The starting design is a nanobody that sits with all three CDRs against a set of helices and loops on an XRE family transcriptional regulator from Mycobacteriaceae. Nothing here has been tested at the bench: the structures and the effects on binding are all computed.

Target sequence: MTTTHAPTHAPADFAPIHPGEILLTEFLEPLGITQYRIAKAIGVPARRINEIVHGKRAITADTALRLSRALGLSDMFWVNMQAQYDADIARDHLAARLDAINNMVPINSGD

Starting nanobody: QVQLQESGGGLVQPGGSLRLSCAASGTISSRSLLGWYRQAPGKERELVASIFSPVVIYYAESVEGRFTISRDNVKNTLYLQMNSLKPEDTAMYYCRDRSSDSWGQGTQVTVSS

The predicted pose of the binder on its target:
């Protein structure tokens, strides 16, 4: 999407990895935890977990806290990973539009 | 394609410390989850620790409080500080860059009296 707006700017060196892909490949699969089992354990519909691991759904703060608790992670693990993903996606999409925004905070102009 | 090379393994007595390094031949994406894995003989490879940022870090329960993962994006290097080592920490240790799906060749850590 971002590559269609500003041909003079370069994309990031790698596309961001959806947090759901990390959940699936680095946690659920190695631990032998099925999507059904994790969904049941944290009290969410199995379809929500399926959509998350396929990159179709964001990990909301509610789901993030539940996942962190179930997987023995700090409460903010999934919250921060999702926030960074969203920021990286937005940065790629906005690209040159961000560069066009002038800093409104005065820079020190005197000695 | 990023190439990864681990170093810092060796033989150490129980209670000792080692620091593993994983050097990359190219730029590691700031958007990547980096990790240390280990594989003992006859066992499955397991995730030991992973880091996305200073506030997004995972440790396996078996190493929590004893191991510290860190990354230096300027030097393109991943570290694992291992303290209070135990015989059950004996394994081949591998680093991984998730974005490039790259693995190092491994460095042996042996904890024995």

Numbering runs sequentially along each chain, without an antibody scheme. In CDR1, R31 forms salt bridges with target D88 and D92, and L33 rests on target I22. CDR2 residues F52, V56 and Y58 cover target Q84, F77, N80, F27 and L73. In CDR3, R96 and R98 pair with target E26, R98 also reaches target E21, and S99 lies against target F14.

The first mutant, S99Y, is predicted to leave affinity about where it was. The CDR3 serine touches only target F14, while the tyrosine also lies along A15 and I17 and hydrogen bonds to the A15 backbone. The extra contact brings no evident benefit, and the starting design remains the running best.

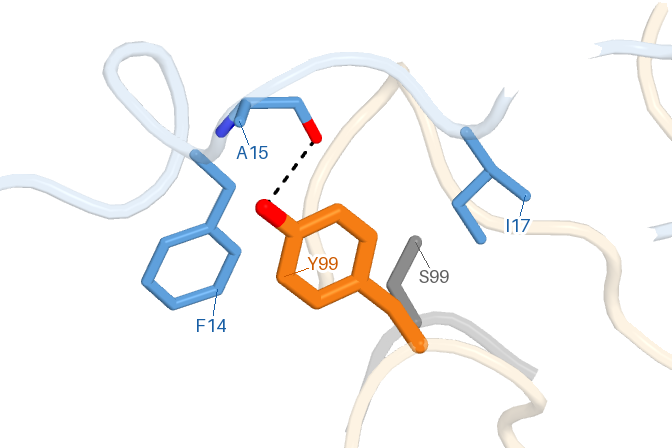
S99Y beside target F14, A15 and I17, with the old side chain gray, the new one orange and target residues blue. Here and below, any dashes link polar atoms that lie close in one sampled model; the text follows the consensus of the predictions, so the two can differ.

Here's my read on S53G: probably a gain in affinity. In CDR2, S53 has no lasting contact, and glycine only grazes target Q84. Around it, binder F52 trades packing against target Q84 for I22, and binder L33 picks up target I17. Glycine's backbone freedom may let the loop settle differently. The swap is carried forward.

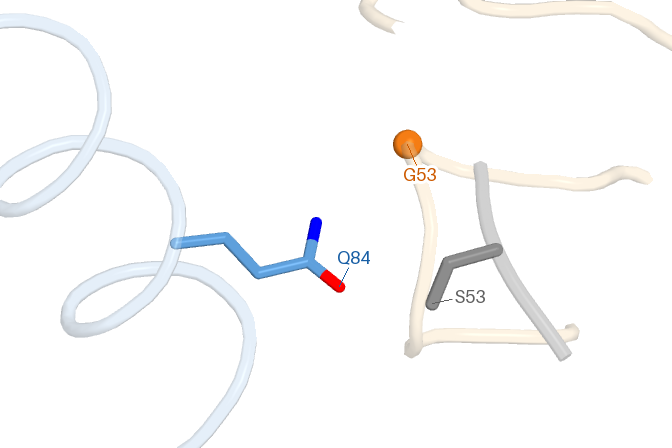
S53G near target Q84, with the old binder laid onto the new pose.

The model suggests that V55P with Y58R severely hinders recognition of the target. Binder V55 had a backbone hydrogen bond to target Q84, and Y58 covered target F27, L73 and F77; the mutant cannot be placed reliably. Proline lacks a backbone NH and arginine brings charge to a greasy patch, so either could be responsible. Both are dropped.

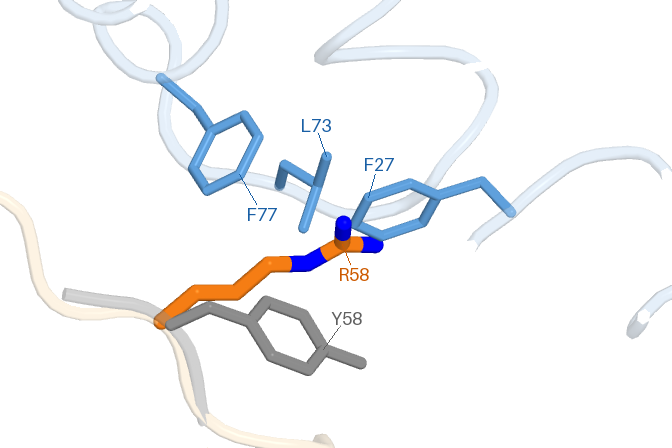
Y58R laid onto the earlier design's pose, with target F27, L73 and F77.

With Y58L alone, the complex is likely looser than with the running best. Of the tyrosine's partners, target F27, L73 and F77, leucine keeps only F27, and framework Y37 loses its hydrogen bond to target E26. In this background the smaller side chain seems to cover the patch too thinly, and Y58 stays.

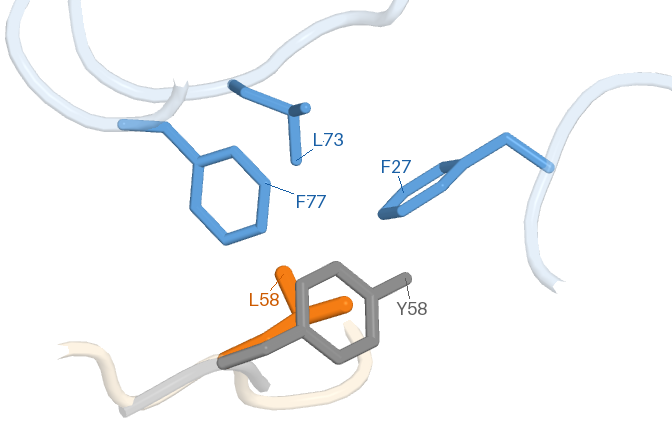
Y58L with target F27, L73 and F77.

Per the model, F52E probably lowers affinity. The binder's phenylalanine sits among target I22, F77 and M81. Glutamate leaves them, resting against target Q84 with its charge close to target D88. Lost hydrophobic contact and repulsion between acids are both plausible causes, and the swap is set aside.

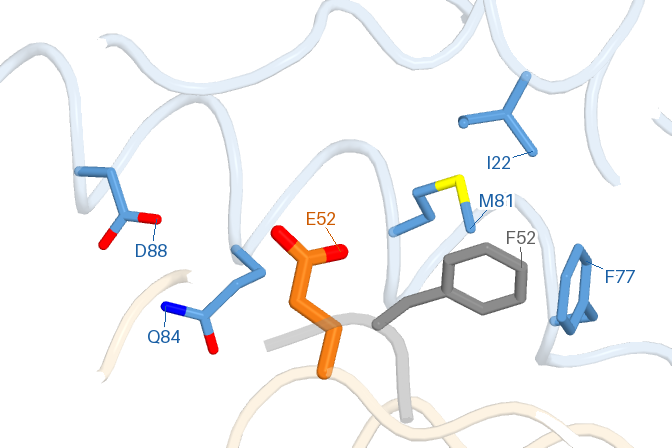
F52E with target I22, F77, M81, Q84 and D88.

The V56L swap is expected to compromise affinity. Leucine touches the same target residues as valine, F77, N80 and M81, but the backbone hydrogen bonds from binder positions 52, 55 and 56 to target Q84 disappear. The longer side chain may nudge CDR2 out of position, so V56 is retained.

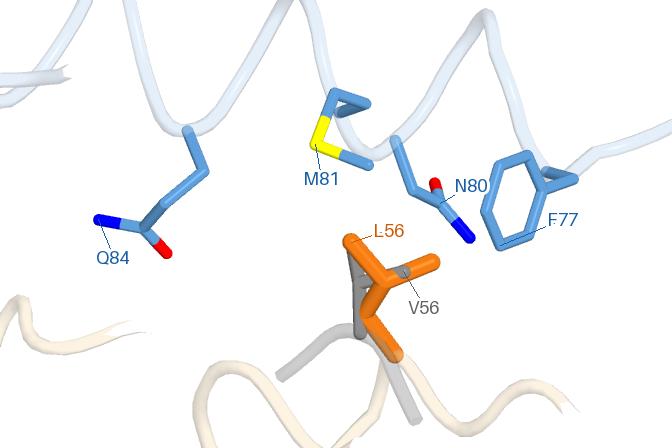
V56L with target F77, N80, M81 and Q84.

My read on F52Y, I57T, Y58L and S99Y together is a probable gain in affinity. Binder Y52 gives up target I22 and F77, lies against M81 and Q84, and hydrogen bonds to the I17 backbone, presumably through its hydroxyl. T57 skims target F77, L58 now reaches F27, L73 and F77, and Y99 again spans F14, A15 and I17. Neither Y58L nor S99Y helped alone, which makes Y52 an attractive explanation, but nothing isolates it. All four enter the running best.

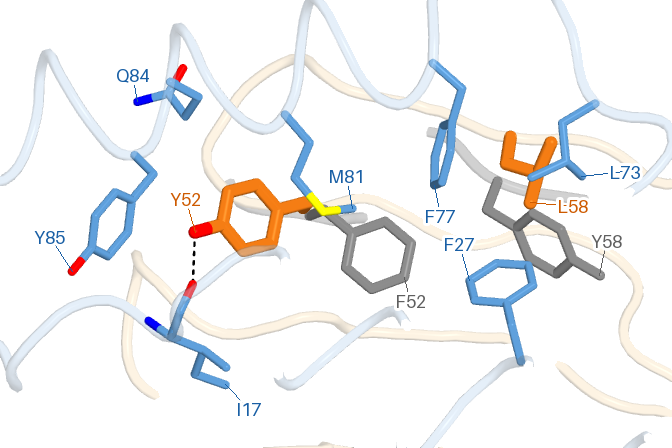
F52Y and Y58L with target I17, F27, L73, F77, M81, Q84 and Y85.

The model suggests that Y52W with Y99F greatly hinders recognition. Both swaps remove a hydroxyl. Binder W52 shifts onto target I22, F77 and M81 and loses the bond to the I17 backbone, while F99 keeps target F14 and I17 but loses the bond to A15. Those missing bonds or tryptophan's bulk could explain the drop. Both tyrosines stay.

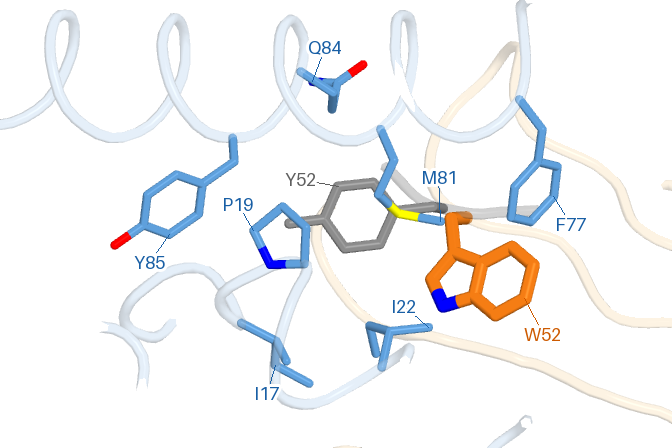
Y52W with target I17, I22, F77, M81 and Q84.

The complex bearing S30D and Y52N is likely far looser than with the running best, and no dependable binding arrangement emerges. Binder S30 had no regular partner, whereas Y52 held target I17, M81 and Q84. Asparagine is probably too short to do the same, though an added acid near this acidic surface may also hurt. Neither is kept.

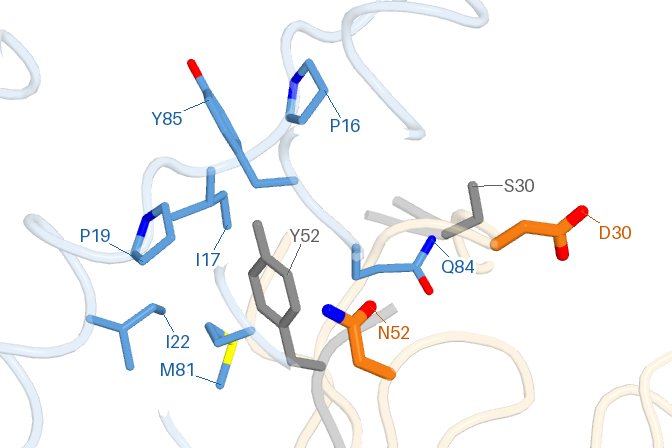
Y52N and S30D with target I17, M81, Q84 and Y85.

Per the model, S30R probably does not alter affinity. Neither serine nor arginine keeps hold of the target from this CDR1 position. Elsewhere, binder Y37 regains its hydrogen bond to target E26 while binder R31 loses its salt bridge to target D88. A positive charge here appears to add little, and the running best stands.

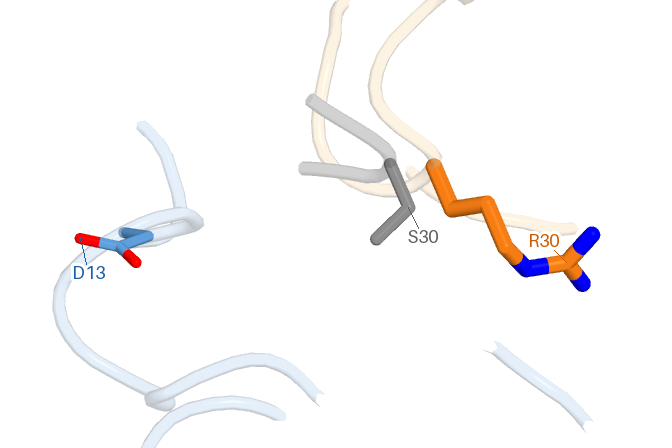
S30R near target D13.

The combination of P54E, L58Y, R98Y and Y99S is predicted to compromise affinity badly. Binder E54 loses proline's contact with target Q84, Y58 covers the same patch as leucine, and S99 retreats to target F14. Y98 hydrogen bonds to target E21 and T25 but cannot reproduce arginine's salt bridges to E21 and E26. I suspect the lost charge pairing, though the swaps cannot be separated. All are discarded.

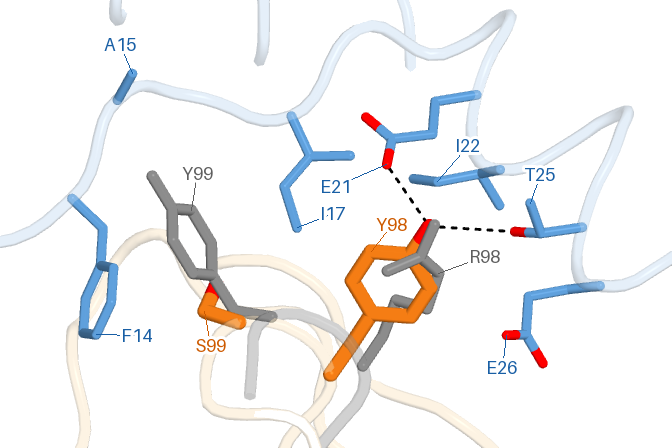
R98Y and Y99S with target F14, A15, I17, E21, T25 and E26.

My read on R31E with T57L is probably a large loss in affinity, with no trustworthy placement for the mutant. Binder T57 only brushed target F77, but R31 formed salt bridges with target D88 and D92 and hydrogen bonded to the F14 and D88 backbones. Facing those aspartates with another acid is the likelier problem, although leucine is not cleared. Both are dropped.

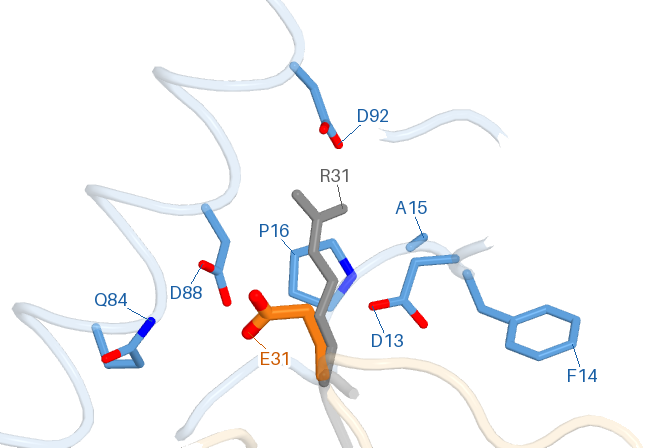
R31E laid onto the earlier design's pose, with target F14, P16, D88 and D92.

The model suggests that Y99I has little effect on recognition. Isoleucine keeps contact with target F14 and I17 and gives up A15, including the backbone hydrogen bond. That bond therefore seems dispensable, which points toward W52 in the earlier Y52W and Y99F mutant. The running best keeps Y99.

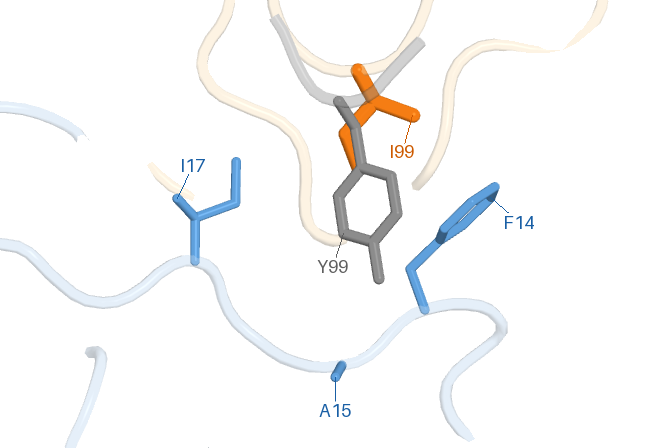
Y99I with target F14, A15 and I17.

With V55S, the complex is likely tighter than with the running best. The CDR2 valine by now only grazes target Q84, and serine has no persistent partner, so the contacts do not explain the gain. A small polar residue may simply suit an exposed loop position. The swap is carried forward.

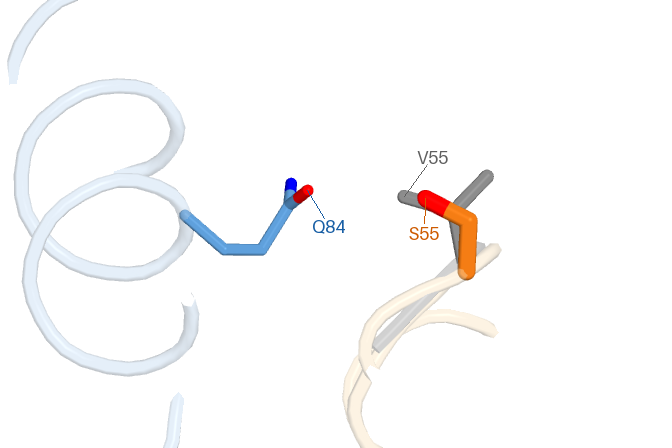
V55S near target Q84.

Per the model, L33F with T57G probably boosts affinity. In CDR1, leucine touches target I22 and E26; phenylalanine keeps those and extends to F77 and M81, plausibly filling hydrophobic space. G57 loses threonine's light touch on target F77, while framework L47 gains that residue and Y37 bonds to target E26 again. The credit cannot be divided, and both swaps join the running best.

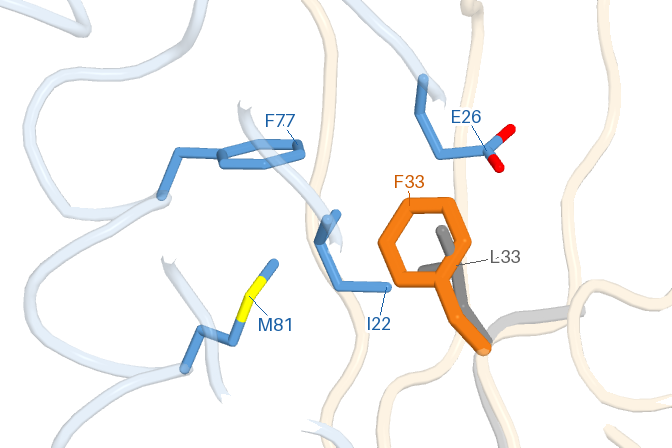
L33F with target I22, E26, F77 and M81.

The mutant carrying F33L, G53S, L58G and R98Y is expected to compromise affinity heavily. Binder L33 loses target E26 and F77, S53 brushes Q84, and G58 trades leucine's packing against F77 and M81 for glancing contact with S74 and F77. Y98 spreads over target I17 and I22 but again forfeits the salt bridges to E21 and E26. Thinner hydrophobic packing and lost charge pairing may both contribute. None is kept.

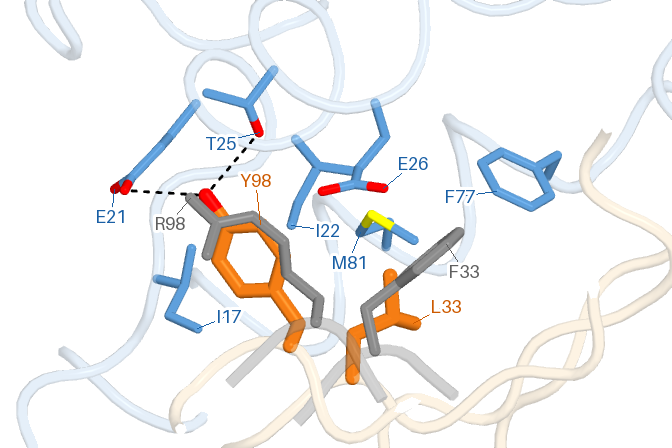
R98Y and F33L with target I17, E21, I22, T25, E26, F77 and M81.

Here's my read on Y52W with Y99L: probably a steep loss in affinity. Binder W52 still touches target I17, M81 and Q84 but loses Y85 and the bond to the I17 backbone. L99 keeps only target F14. Since position 99 has tolerated both serine and isoleucine in other backgrounds, tryptophan is the stronger suspect. The running best is unchanged.

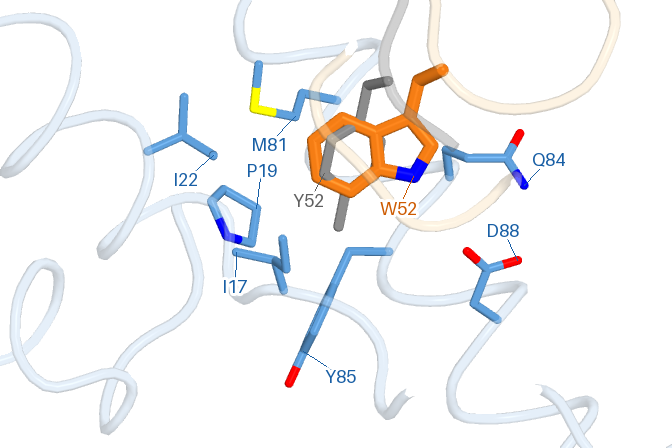
Y52W with target I17, M81, Q84 and Y85.

The model suggests that F33Y with R96K leaves recognition essentially unaffected. Binder Y33 holds target I22 and E26 but lets go of F77 and M81, and K96 loses arginine's salt bridge to E26. The contacts do not show why this costs so little, though binder R98 still pairs with that glutamate. Neither swap is adopted.

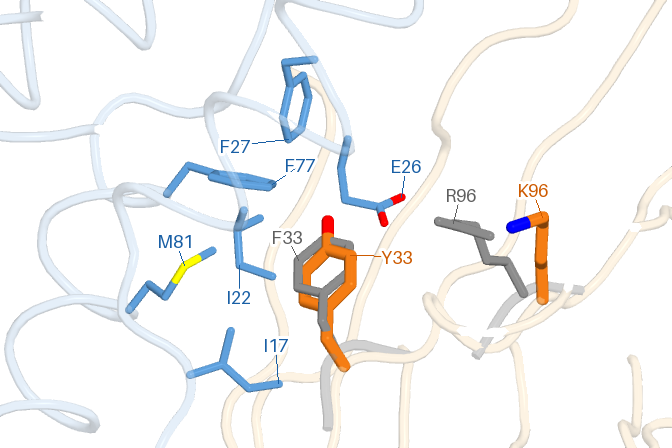
F33Y and R96K with target I22, E26, F77 and M81.

The best design overall is the one reached with L33F and T57G. It differs from the start by L33F, F52Y, S53G, V55S, I57G, Y58L and S99Y, and is predicted to bind far better, with a confidently modelled interface.

Final nanobody: QVQLQESGGGLVQPGGSLRLSCAASGTISSRSFLGWYRQAPGKERELVASIYGPSVGLYAESVEGRFTISRDNVKNTLYLQMNSLKPEDTAMYYCRDRYSDSWGQGTQVTVSS

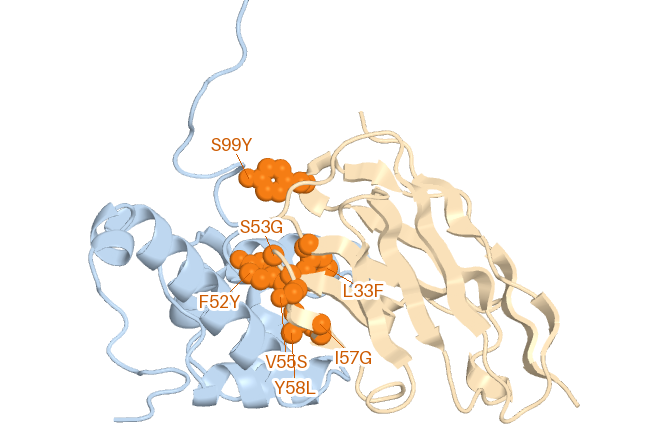
The whole final complex, with the target pale blue, the binder pale orange and side chains that differ from the start as orange spheres.

For this target, the predictions favor a hydrophobic center flanked by positive charge. Binder R31 faces the acidic patch at target D88 and D92, and R98 pairs with target E21 and E26, joined by a seemingly less essential R96. Between them, an aromatic ring at binder position 33, with V56, L58 and framework L47, covers the surface around target I22, F27, F77, N80 and M81. Tyrosine is favored at binder position 52, where it can lie against target M81, Q84 and Y85 while bonding to the I17 backbone. Small residues suit binder positions 53 and 55, glycine is accommodated at 57, and 30 and 99 are fairly permissive.

The predictions disfavor glutamate at binder position 52 and leucine at 56, and leucine at 58 works only in the company of other swaps. On evidence from combined swaps, they also argue against tryptophan or asparagine at 52, acids at 30 or 31, tyrosine in place of R98, proline at 55, and arginine or glycine at 58.